Engineer: The target is an SHSP (small heat shock protein) domain-containing protein from Pseudomonadota, possibly just one domain of it. The site lies mostly on its strands, with some loop residues.

Target sequence: MRSHDQSLWVWAEALDLLRAGEQLQRRFFTLAGLQSVTCWVPAVDVYDEGDELKVVVALPGVDSGHLEVLVDDEGLAVRGERPMPSTSQHAAIHRLEIPYGRFERRIELPGRDFHVHEQFLENGCLVVVLRQP

The starting binder is an antibody Fv: VH: EVQLVESGGGLVQPGRSLRLSCTASGFSLSSYAMDWVRQAPGKGLEWVAEIFSKSNSYHTEYAESVKGRFTISRDDSKSIVYLQMNSLRTEDTALYYCTRYLLGFFKGDSGNYMDVWGKGTTVTVSS VL: DIQMTQSPSSVSASVGDRVTITCRASQSIKRYLNWYQQKPGKAPKLLIYKVSNLQSGVPSRFSGSGSGTDFTLTISSLQPEDFASYFCQQYHSNPKTFGGGTKVEME

In silico complex, binder last:
Amino acid sequence: MRSHDQSLWVWAEALDLLRAGEQLQRRFFTLAGLQSVTCWVPAVDVYDEGDELKVVVALPGVDSGHLEVLVDDEGLAVRGERPMPSTSQHAAIHRLEIPYGRFERRIELPGRDFHVHEQFLENGCLVVVLRQP
Amino acid sequence: EVQLVESGGGLVQPGRSLRLSCTASGFSLSSYAMDWVRQAPGKGLEWVAEIFSKSNSYHTEYAESVKGRFTISRDDSKSIVYLQMNSLRTEDTALYYCTRYLLGFFKGDSGNYMDVWGKGTTVTVSS
Amino acid sequence: DIQMTQSPSSVSASVGDRVTITCRASQSIKRYLNWYQQKPGKAPKLLIYKVSNLQSGVPSRFSGSGSGTDFTLTISSLQPEDFASYFCQQYHSNPKTFGGGTKVEME
Repeated sequence: MRSHDQSLWVWAEALDLLRAGEQLQRRFFTLAGLQSVTCWVPAVDVYDEGDELKVVVALPGVDSGHLEVLVDDEGLAVRGERPMPSTSQHAAIHRLEIPYGRFERRIELPGRDFHVHEQFLENGCLVVVLRQP
Repeated sequence: EVQLVESGGGLVQPGRSLRLSCTASGFSLSSYAMDWVRQAPGKGLEWVAEIFSKSNSYHTEYAESVKGRFTISRDDSKSIVYLQMNSLRTEDTALYYCTRYLLGFFKGDSGNYMDVWGKGTTVTVSS
Repeated sequence: DIQMTQSPSSVSASVGDRVTITCRASQSIKRYLNWYQQKPGKAPKLLIYKVSNLQSGVPSRFSGSGSGTDFTLTISSLQPEDFASYFCQQYHSNPKTFGGGTKVEME
């Protein structure tokens, strides 16, 4: 279930939506007021390595203090926040395509009773290694 | 300041039960997996059991030699980990260590290892 | 279960000597290997995690290498505080298993 993947989508961001979405964003900003919180969905690769499942989540610039990994009966959930880079605070923005702010991704797993065997950040990615009993 | 203190060891006869406790201080127990490791007199280290944190649904795992006889559990609100040992055998005689298992990153650390060990509590099983 | 065969079981050495300890896994454990130090009467303490990464506060004279099934811990210049037992530990698969240990003792 994806709470941020609505038919209303446009965000935002300088979405693609962007061309048309920028005018919609103006209207939403005026009406919604609370639509300042966006939640982006990181890209994910999943590898089945036989004895373990390797999940790679693209989280450039995210450190361990802004990241939460959970495993339950519905699968793996990865959420947290990617803070805006400090340099962008002082500069005119010409292009802003790498998402920042809150993120959330849920990955359905091929089975039950998975647990996290190892997790680490490497090369701008979160790597989660999962196993079954 | 980070500390693990084991208790509940003692001399028991084979077939009896004992419950070990591990009291954690100086950190939030809820964020960590916790393990028991034992060391028989003059011998090497043997992993016994592990209980994962809440983020892994408190999943438990056991060494084959103790499966079915030992139960690991935790009470995060009291900062205590337990090892219930039933049907004790003479080969269970050992110094039992409680360990904090760092699973991946936490507070800037990156690793997968037993980073904090208690001093251990001795269990002697003999008739 | 993955057996970890550690050699030698003991080594007599002098301060300043180079000491090498090996650890062999019964099957590939990739790089899922840690090294612990245990002094008499004390609990083990982590030295090296994931083959080659020094734990905070561990002197640079300690180093680790290897992958797959063969791993090495090296102490480049033995110091008085390094006389202890050393254990490798795999975490590739449960049950986690330790090597039998290597006692480094004063000659």

HC and LC mark its heavy and light chains, each numbered sequentially. Residues without a chain label are the target's.

Analyst: Every structure and outcome here is a computed prediction, not a measurement.

Engineer: What does HC Phe52→Met + HC Lys107→Glu do? The phenylalanine, in CDR-H2, rests against target His115, while the CDR-H3 lysine has no steady partner.

Analyst: The predicted effect is negative, and no reliable binding pose emerges. Losing a flat ring against His115 may matter, though that change isn't isolated. The starting design remains the template, the best design so far and the base for the next variant.

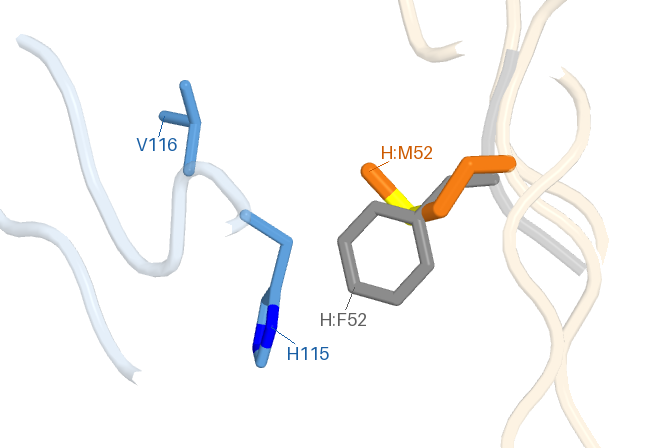
HC Phe52→Met near target His115 and Val116, with the old side chain gray, the new one orange and target residues blue. Here and below, any dashes link polar atoms that lie close in one sampled model; some don't hold up in repeat predictions, and the text doesn't count them.

Engineer: And HC Phe106→Lys + HC Lys107→Glu + HC Tyr113→Ile? None of these CDR-H3 residues touches the target consistently.

Analyst: The predicted effect is neutral, so the template stays. The new lysine grazes Leu121 and the glutamate lies against it, without net benefit. Since HC Glu107 is tolerated here, the methionine looks the likelier problem in the previous variant.

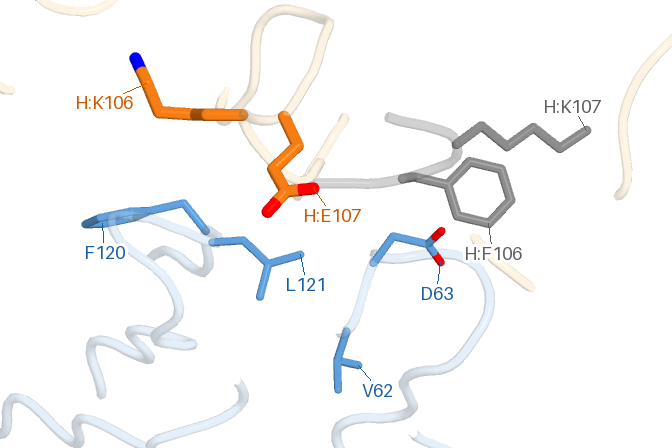
HC Phe106→Lys + HC Lys107→Glu near target Val62, Asp63, Phe120 and Leu121.

Engineer: Take HC Leu103→Trp + HC Gly108→Glu. The leucine contacts Val116 and hydrogen-bonds through its backbone to Gln119. The glycine has no stable contact.

Analyst: Here the predicted effect is negative, with an uncertain pose. Tryptophan might crowd the strand, or replacing glycine might restrict how CDR-H3 bends.

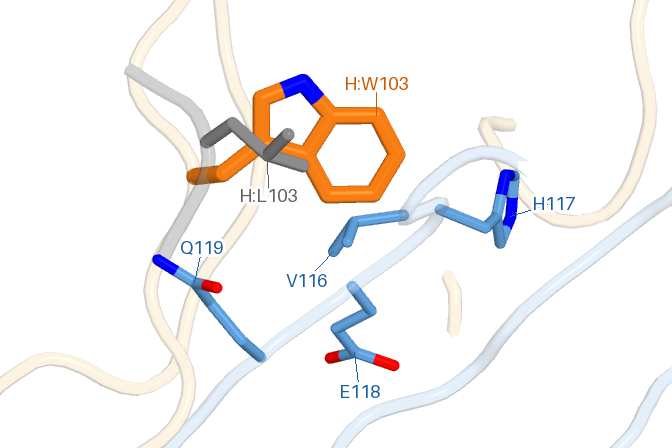
HC Leu103→Trp beside target Val116, His117, Glu118 and Gln119.

Engineer: How about HC Ser55→Phe + HC Phe105→Leu + LC Ser93→Tyr? HC Ser55 pairs its backbone with that of Val71, and LC Ser93, in CDR-L3, hydrogen-bonds to Arg131. HC Phe105 sits among Ser64, Leu67, Gln119, Phe120 and Leu126.

Analyst: That variant has a negative predicted effect and can't be placed confidently. Aromatic rings may be too large for the serine positions, or leucine may fit that largely hydrophobic patch poorly.

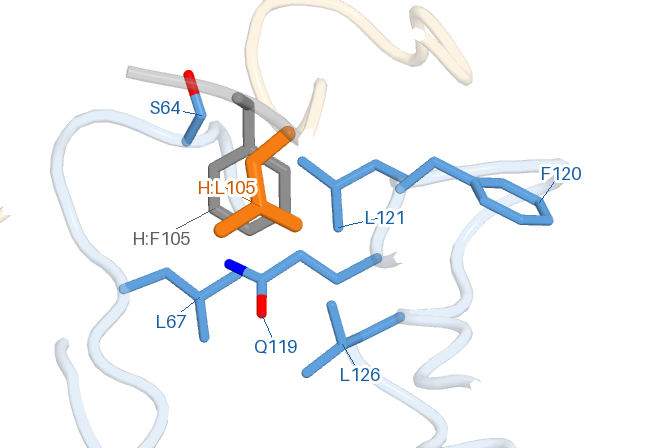
HC Phe105→Leu among target Ser64, Leu67, Phe120 and Leu126.

Engineer: What of HC Gly104→His + HC Asn112→Glu? In CDR-H3, the glycine brushes Gln119, and the asparagine lightly touches His117 and Glu118.

Analyst: The prediction is negative, without a dependable pose. Histidine may need room that glycine doesn't, and the glutamate could repel Glu118.

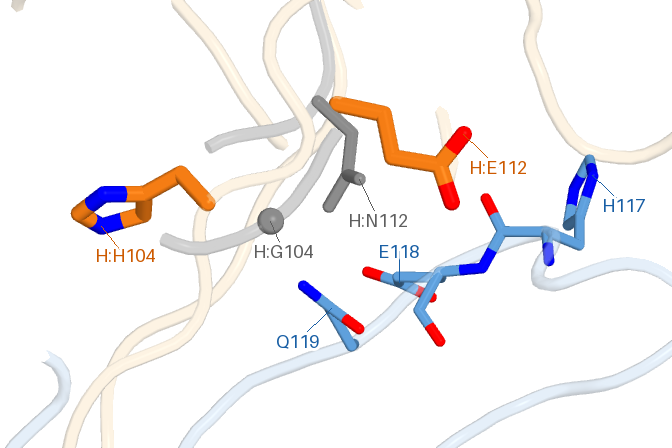
HC Gly104→His + HC Asn112→Glu near target His117, Glu118 and Gln119.

Engineer: Consider HC Gly104→His + HC Phe105→Thr + HC Asn112→Lys + LC Ser93→Glu. The old residues meet Gln119, the hydrophobic patch, His117 and Glu118, and Arg131, respectively.

Analyst: Their predicted effect is negative, and the pose is unresolved. Small, polar threonine probably covers the patch poorly. Variants with either charge at HC position 112 fare worse, but both carry HC His104, which could be the shared cause.

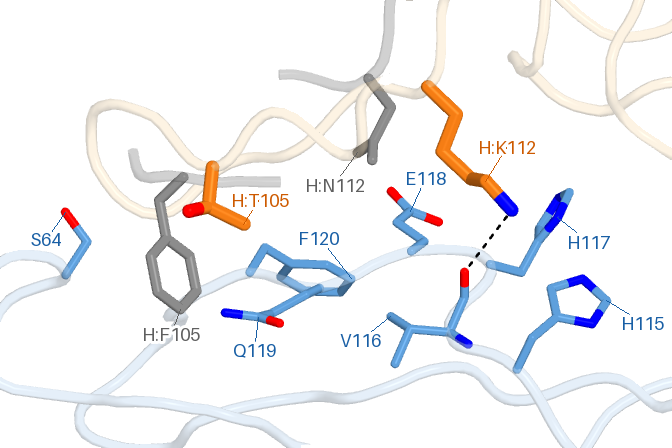
HC Phe105→Thr + HC Asn112→Lys near target Ser64, His117, Glu118 and Phe120.

Engineer: What happens with HC Phe105→Ile + HC Phe106→Lys + HC Lys107→Glu + LC Asn94→Tyr? Only HC Phe105, on its patch, has steady contacts beforehand.

Analyst: The predicted effect is positive, and this becomes the template. Isoleucine keeps the patch contacts and adds Leu121. HC Lys106 and HC Gly108 form backbone-to-backbone hydrogen bonds with Leu121, and HC Glu107 rests against it. LC Tyr94 meets His115 and LC Tyr32 leans on Glu52, though HC Asn56 loses its packing with Val116.

Beta-branched isoleucine favors an extended backbone, which may help the loop pair with the target strand. The lysine and glutamate appeared in the neutral variant, so isoleucine or tyrosine may make the difference, but neither is isolated.

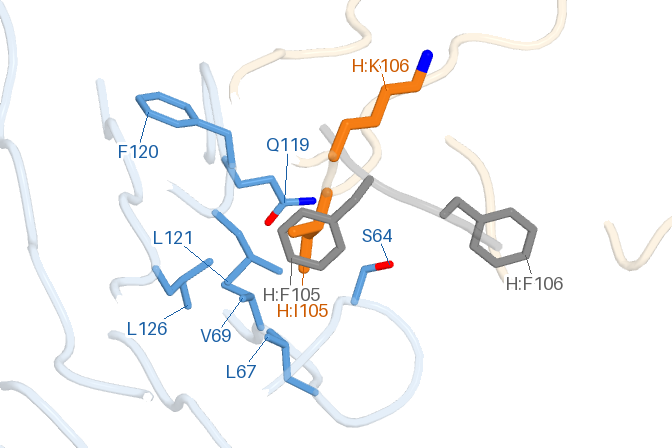
HC Phe105→Ile + HC Phe106→Lys near target Leu67, Phe120, Leu121 and Leu126.

Engineer: From there, what about HC Ser55→Asp + HC Ile105→Val? The serine bonds to the Val71 backbone, and the isoleucine covers the patch.

Analyst: A negative effect is predicted, with no trustworthy pose. Valine is also beta-branched but a carbon shorter, so it may underfill the patch. Alternatively, aspartate may sit badly near acidic Asp72 and Asp73.

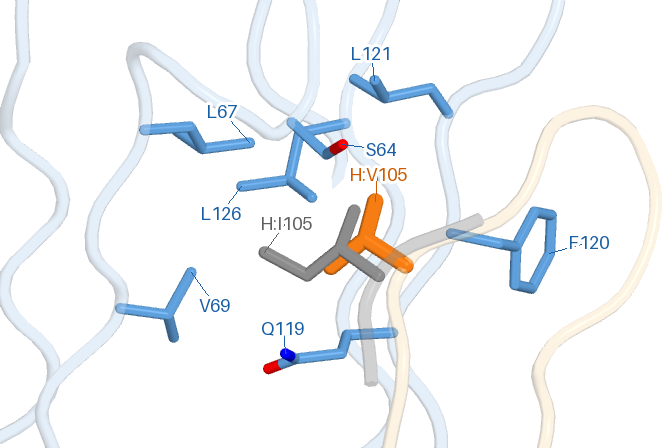
HC Ile105→Val among target Leu67, Val69, Phe120, Leu121 and Leu126.

Engineer: And HC Ser57→Trp + HC Lys106→Leu + LC Lys30→Asn? The serine hydrogen-bonds to the Val71 backbone, HC Lys106 pairs with Leu121, and LC Lys30, in CDR-L1, forms salt bridges with Asp51 and Glu52.

Analyst: The predicted effect is strongly negative, leaving the binder's placement unclear. Neutral asparagine cannot form those salt bridges, and tryptophan lacks serine's compact hydroxyl. Either could contribute, as could the leucine.

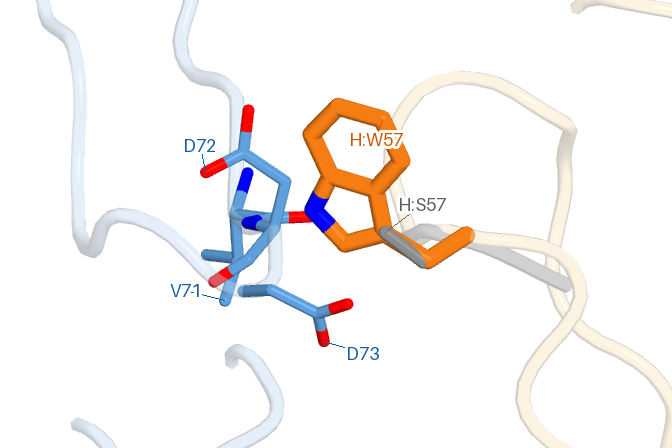
HC Ser57→Trp beside target Val71, Asp72 and Asp73.

Engineer: Take HC Ser110→Tyr + LC Lys30→Ser. The CDR-H3 serine skims Glu118 and Gln119, and the lysine bridges to Asp51 and Glu52.

Analyst: This too is strongly negative in the prediction, with no settled pose. Two large setbacks share the loss of charge at LC position 30, which suggests it matters, although tyrosine's bulk could also hurt.

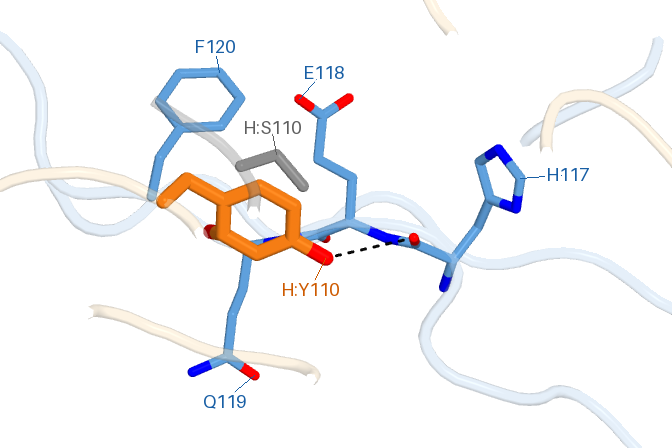
HC Ser110→Tyr near target His117, Glu118, Gln119 and Phe120.

Engineer: What about HC Lys106→Ile + LC Tyr32→Gln? The lysine pairs with the Leu121 backbone. The tyrosine hydrogen-bonds to Glu52 and lies against it, His117 and Glu118.

Analyst: A large negative effect is predicted, and the pose is uncertain. Glutamine probably can't replace the ring's broad surface. Both variants with an aliphatic residue at HC position 106 fare badly, so that change is also suspect.

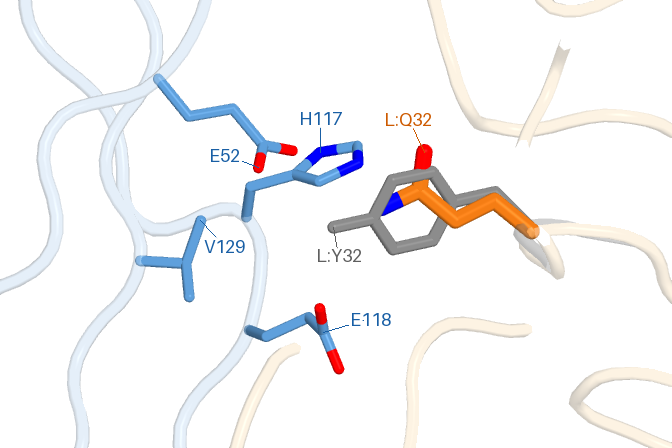
LC Tyr32→Gln near target Glu52, His117, Glu118 and Val129.

Engineer: Consider HC Ser31→Lys + HC Asp109→Thr + LC Lys30→Arg. The CDR-H1 serine has no steady contact, the aspartate grazes Gln119 and Phe120, and the lysine pairs with Asp51 and Glu52.

Analyst: Together they have a positive predicted effect and enter the template. HC Lys31 has no stable partner, HC Thr109 keeps the light contacts, and LC Arg30 bridges only to Glu52. Elsewhere, HC Asn56 regains its packing with Val116, HC His59 settles against His115 and HC Ser110 hydrogen-bonds to Glu118, while LC Tyr32 loses its packing with Glu52.

The changed residues' own contacts don't explain the gain. Removing a negative charge near Glu118 might help CDR-H3 settle.

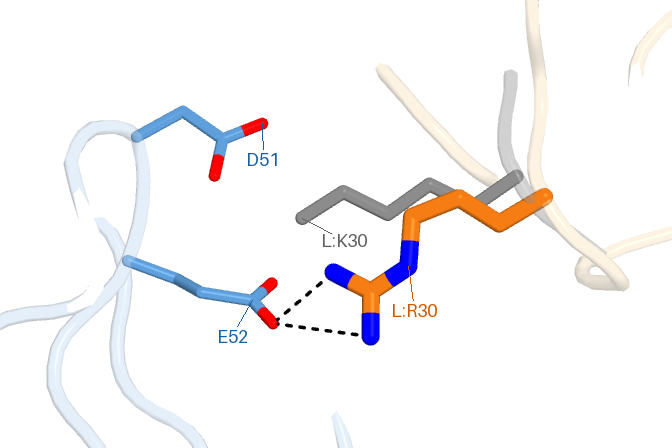
LC Lys30→Arg beside target Asp51 and Glu52.

Engineer: How does HC Ser55→Trp + HC Glu107→Met fare? The serine pairs with the Val71 backbone, and the glutamate rests on Leu121.

Analyst: Its predicted effect is strongly negative, with no reliable pose. Every variant replacing HC Ser55 has fared worse, so a small neutral residue may suit that close backbone approach. Each carries other changes, however.

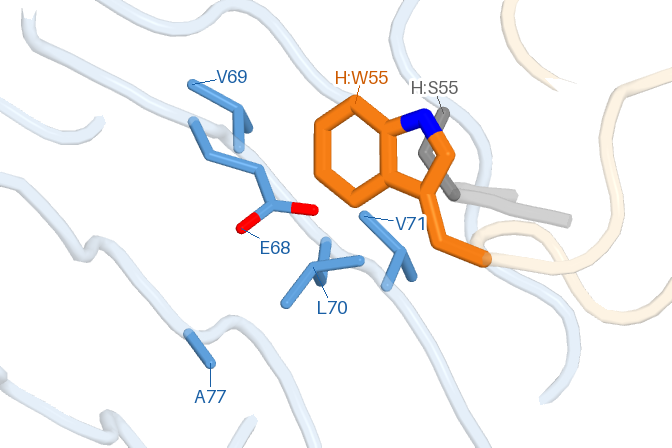
HC Ser55→Trp near target Glu68, Val69, Leu70 and Val71.

Engineer: And LC Tyr32→Phe + LC Ser93→Arg? The tyrosine lies against His117 and Glu118 and hydrogen-bonds to the latter. The serine now only brushes Arg131.

Analyst: The prediction is positive, and both changes carry forward. Phenylalanine keeps the ring contacts without the hydrogen bond. LC Arg93 forms a salt bridge with Asp51, despite sitting near the like-charged Arg131, and LC His92 gains a hydrogen bond to Arg131. The new salt bridge plausibly outweighs the costs.

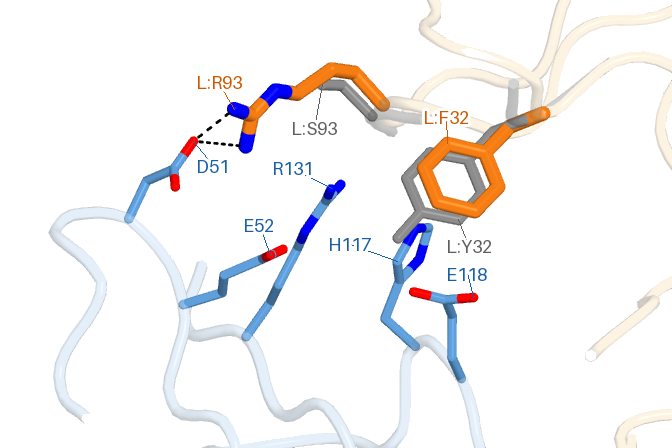
LC Tyr32→Phe + LC Ser93→Arg near target Asp51, His117, Glu118 and Arg131.

Engineer: What of HC Ser57→Asn + LC Phe32→Tyr? The serine hydrogen-bonds to the Val71 backbone, and the phenylalanine contacts His117 and Glu118.

Analyst: The predicted effect is positive, making this the template. HC Asn57 pairs backbones with Val71, rests against Asp72 and hydrogen-bonds to Asp73. The restored tyrosine recovers its bond to Glu118, and LC Arg30 adds a salt bridge to Asp51. Both changes add polar contacts, so either may contribute.

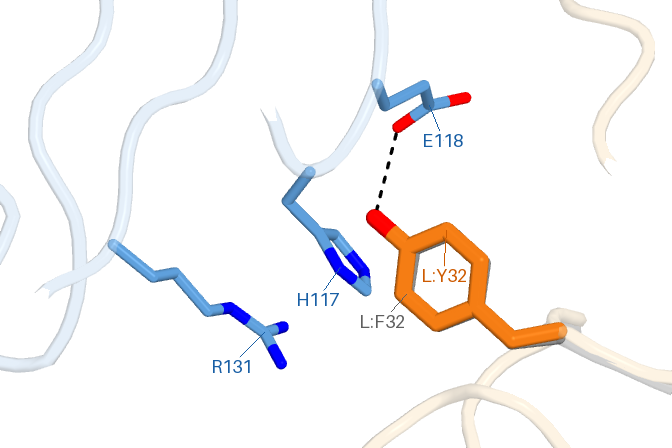
LC Phe32→Tyr near target His117, Glu118 and Arg131.

Engineer: Which design is best overall?

Analyst: This one, which is predicted to be far better than the start and has a confidently modelled interface. It carries HC Ser31→Lys + HC Ser57→Asn + HC Phe105→Ile + HC Phe106→Lys + HC Lys107→Glu + HC Asp109→Thr + LC Lys30→Arg + LC Ser93→Arg + LC Asn94→Tyr.

Its sequence: VH: EVQLVESGGGLVQPGRSLRLSCTASGFSLSKYAMDWVRQAPGKGLEWVAEIFSKSNNYHTEYAESVKGRFTISRDDSKSIVYLQMNSLRTEDTALYYCTRYLLGIKEGTSGNYMDVWGKGTTVTVSS VL: DIQMTQSPSSVSASVGDRVTITCRASQSIRRYLNWYQQKPGKAPKLLIYKVSNLQSGVPSRFSGSGSGTDFTLTISSLQPEDFASYFCQQYHRYPKTFGGGTKVEME

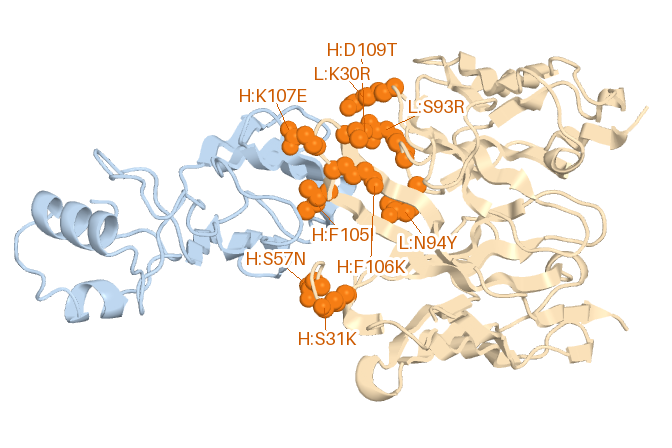
The final complex, with the target pale blue, the binder pale orange and side chains that differ from the start as orange spheres.

Engineer: So what does this target want from a binder?

Analyst: The predictions favor backbone pairing with its strands, beside a well-fitted hydrophobic side chain. In CDR-H3, HC Ile105 covers the patch around Leu67, Phe120 and Leu126, while HC Lys106 and HC Gly108 pair with Leu121. In CDR-H2, compact polar HC Ser55 and HC Asn57 pair with Val71, and aromatic HC Phe52 meets His115.

On the light chain, they favor positive charge facing the target's acids: LC Arg30 at Asp51 and Glu52, LC Arg93 at Asp51, and LC Lys50 at Glu118. An aromatic ring suits LC position 32, with tyrosine adding a hydrogen bond.

They argue against neutralizing LC position 30, removing the ring at LC position 32 or HC position 52, shrinking HC Ile105 to valine or threonine, replacing HC Gly104 or HC Gly108, and putting large aromatics at HC positions 55, 57, 103 or 110. Because every variant combines changes, each of these preferences remains an inference.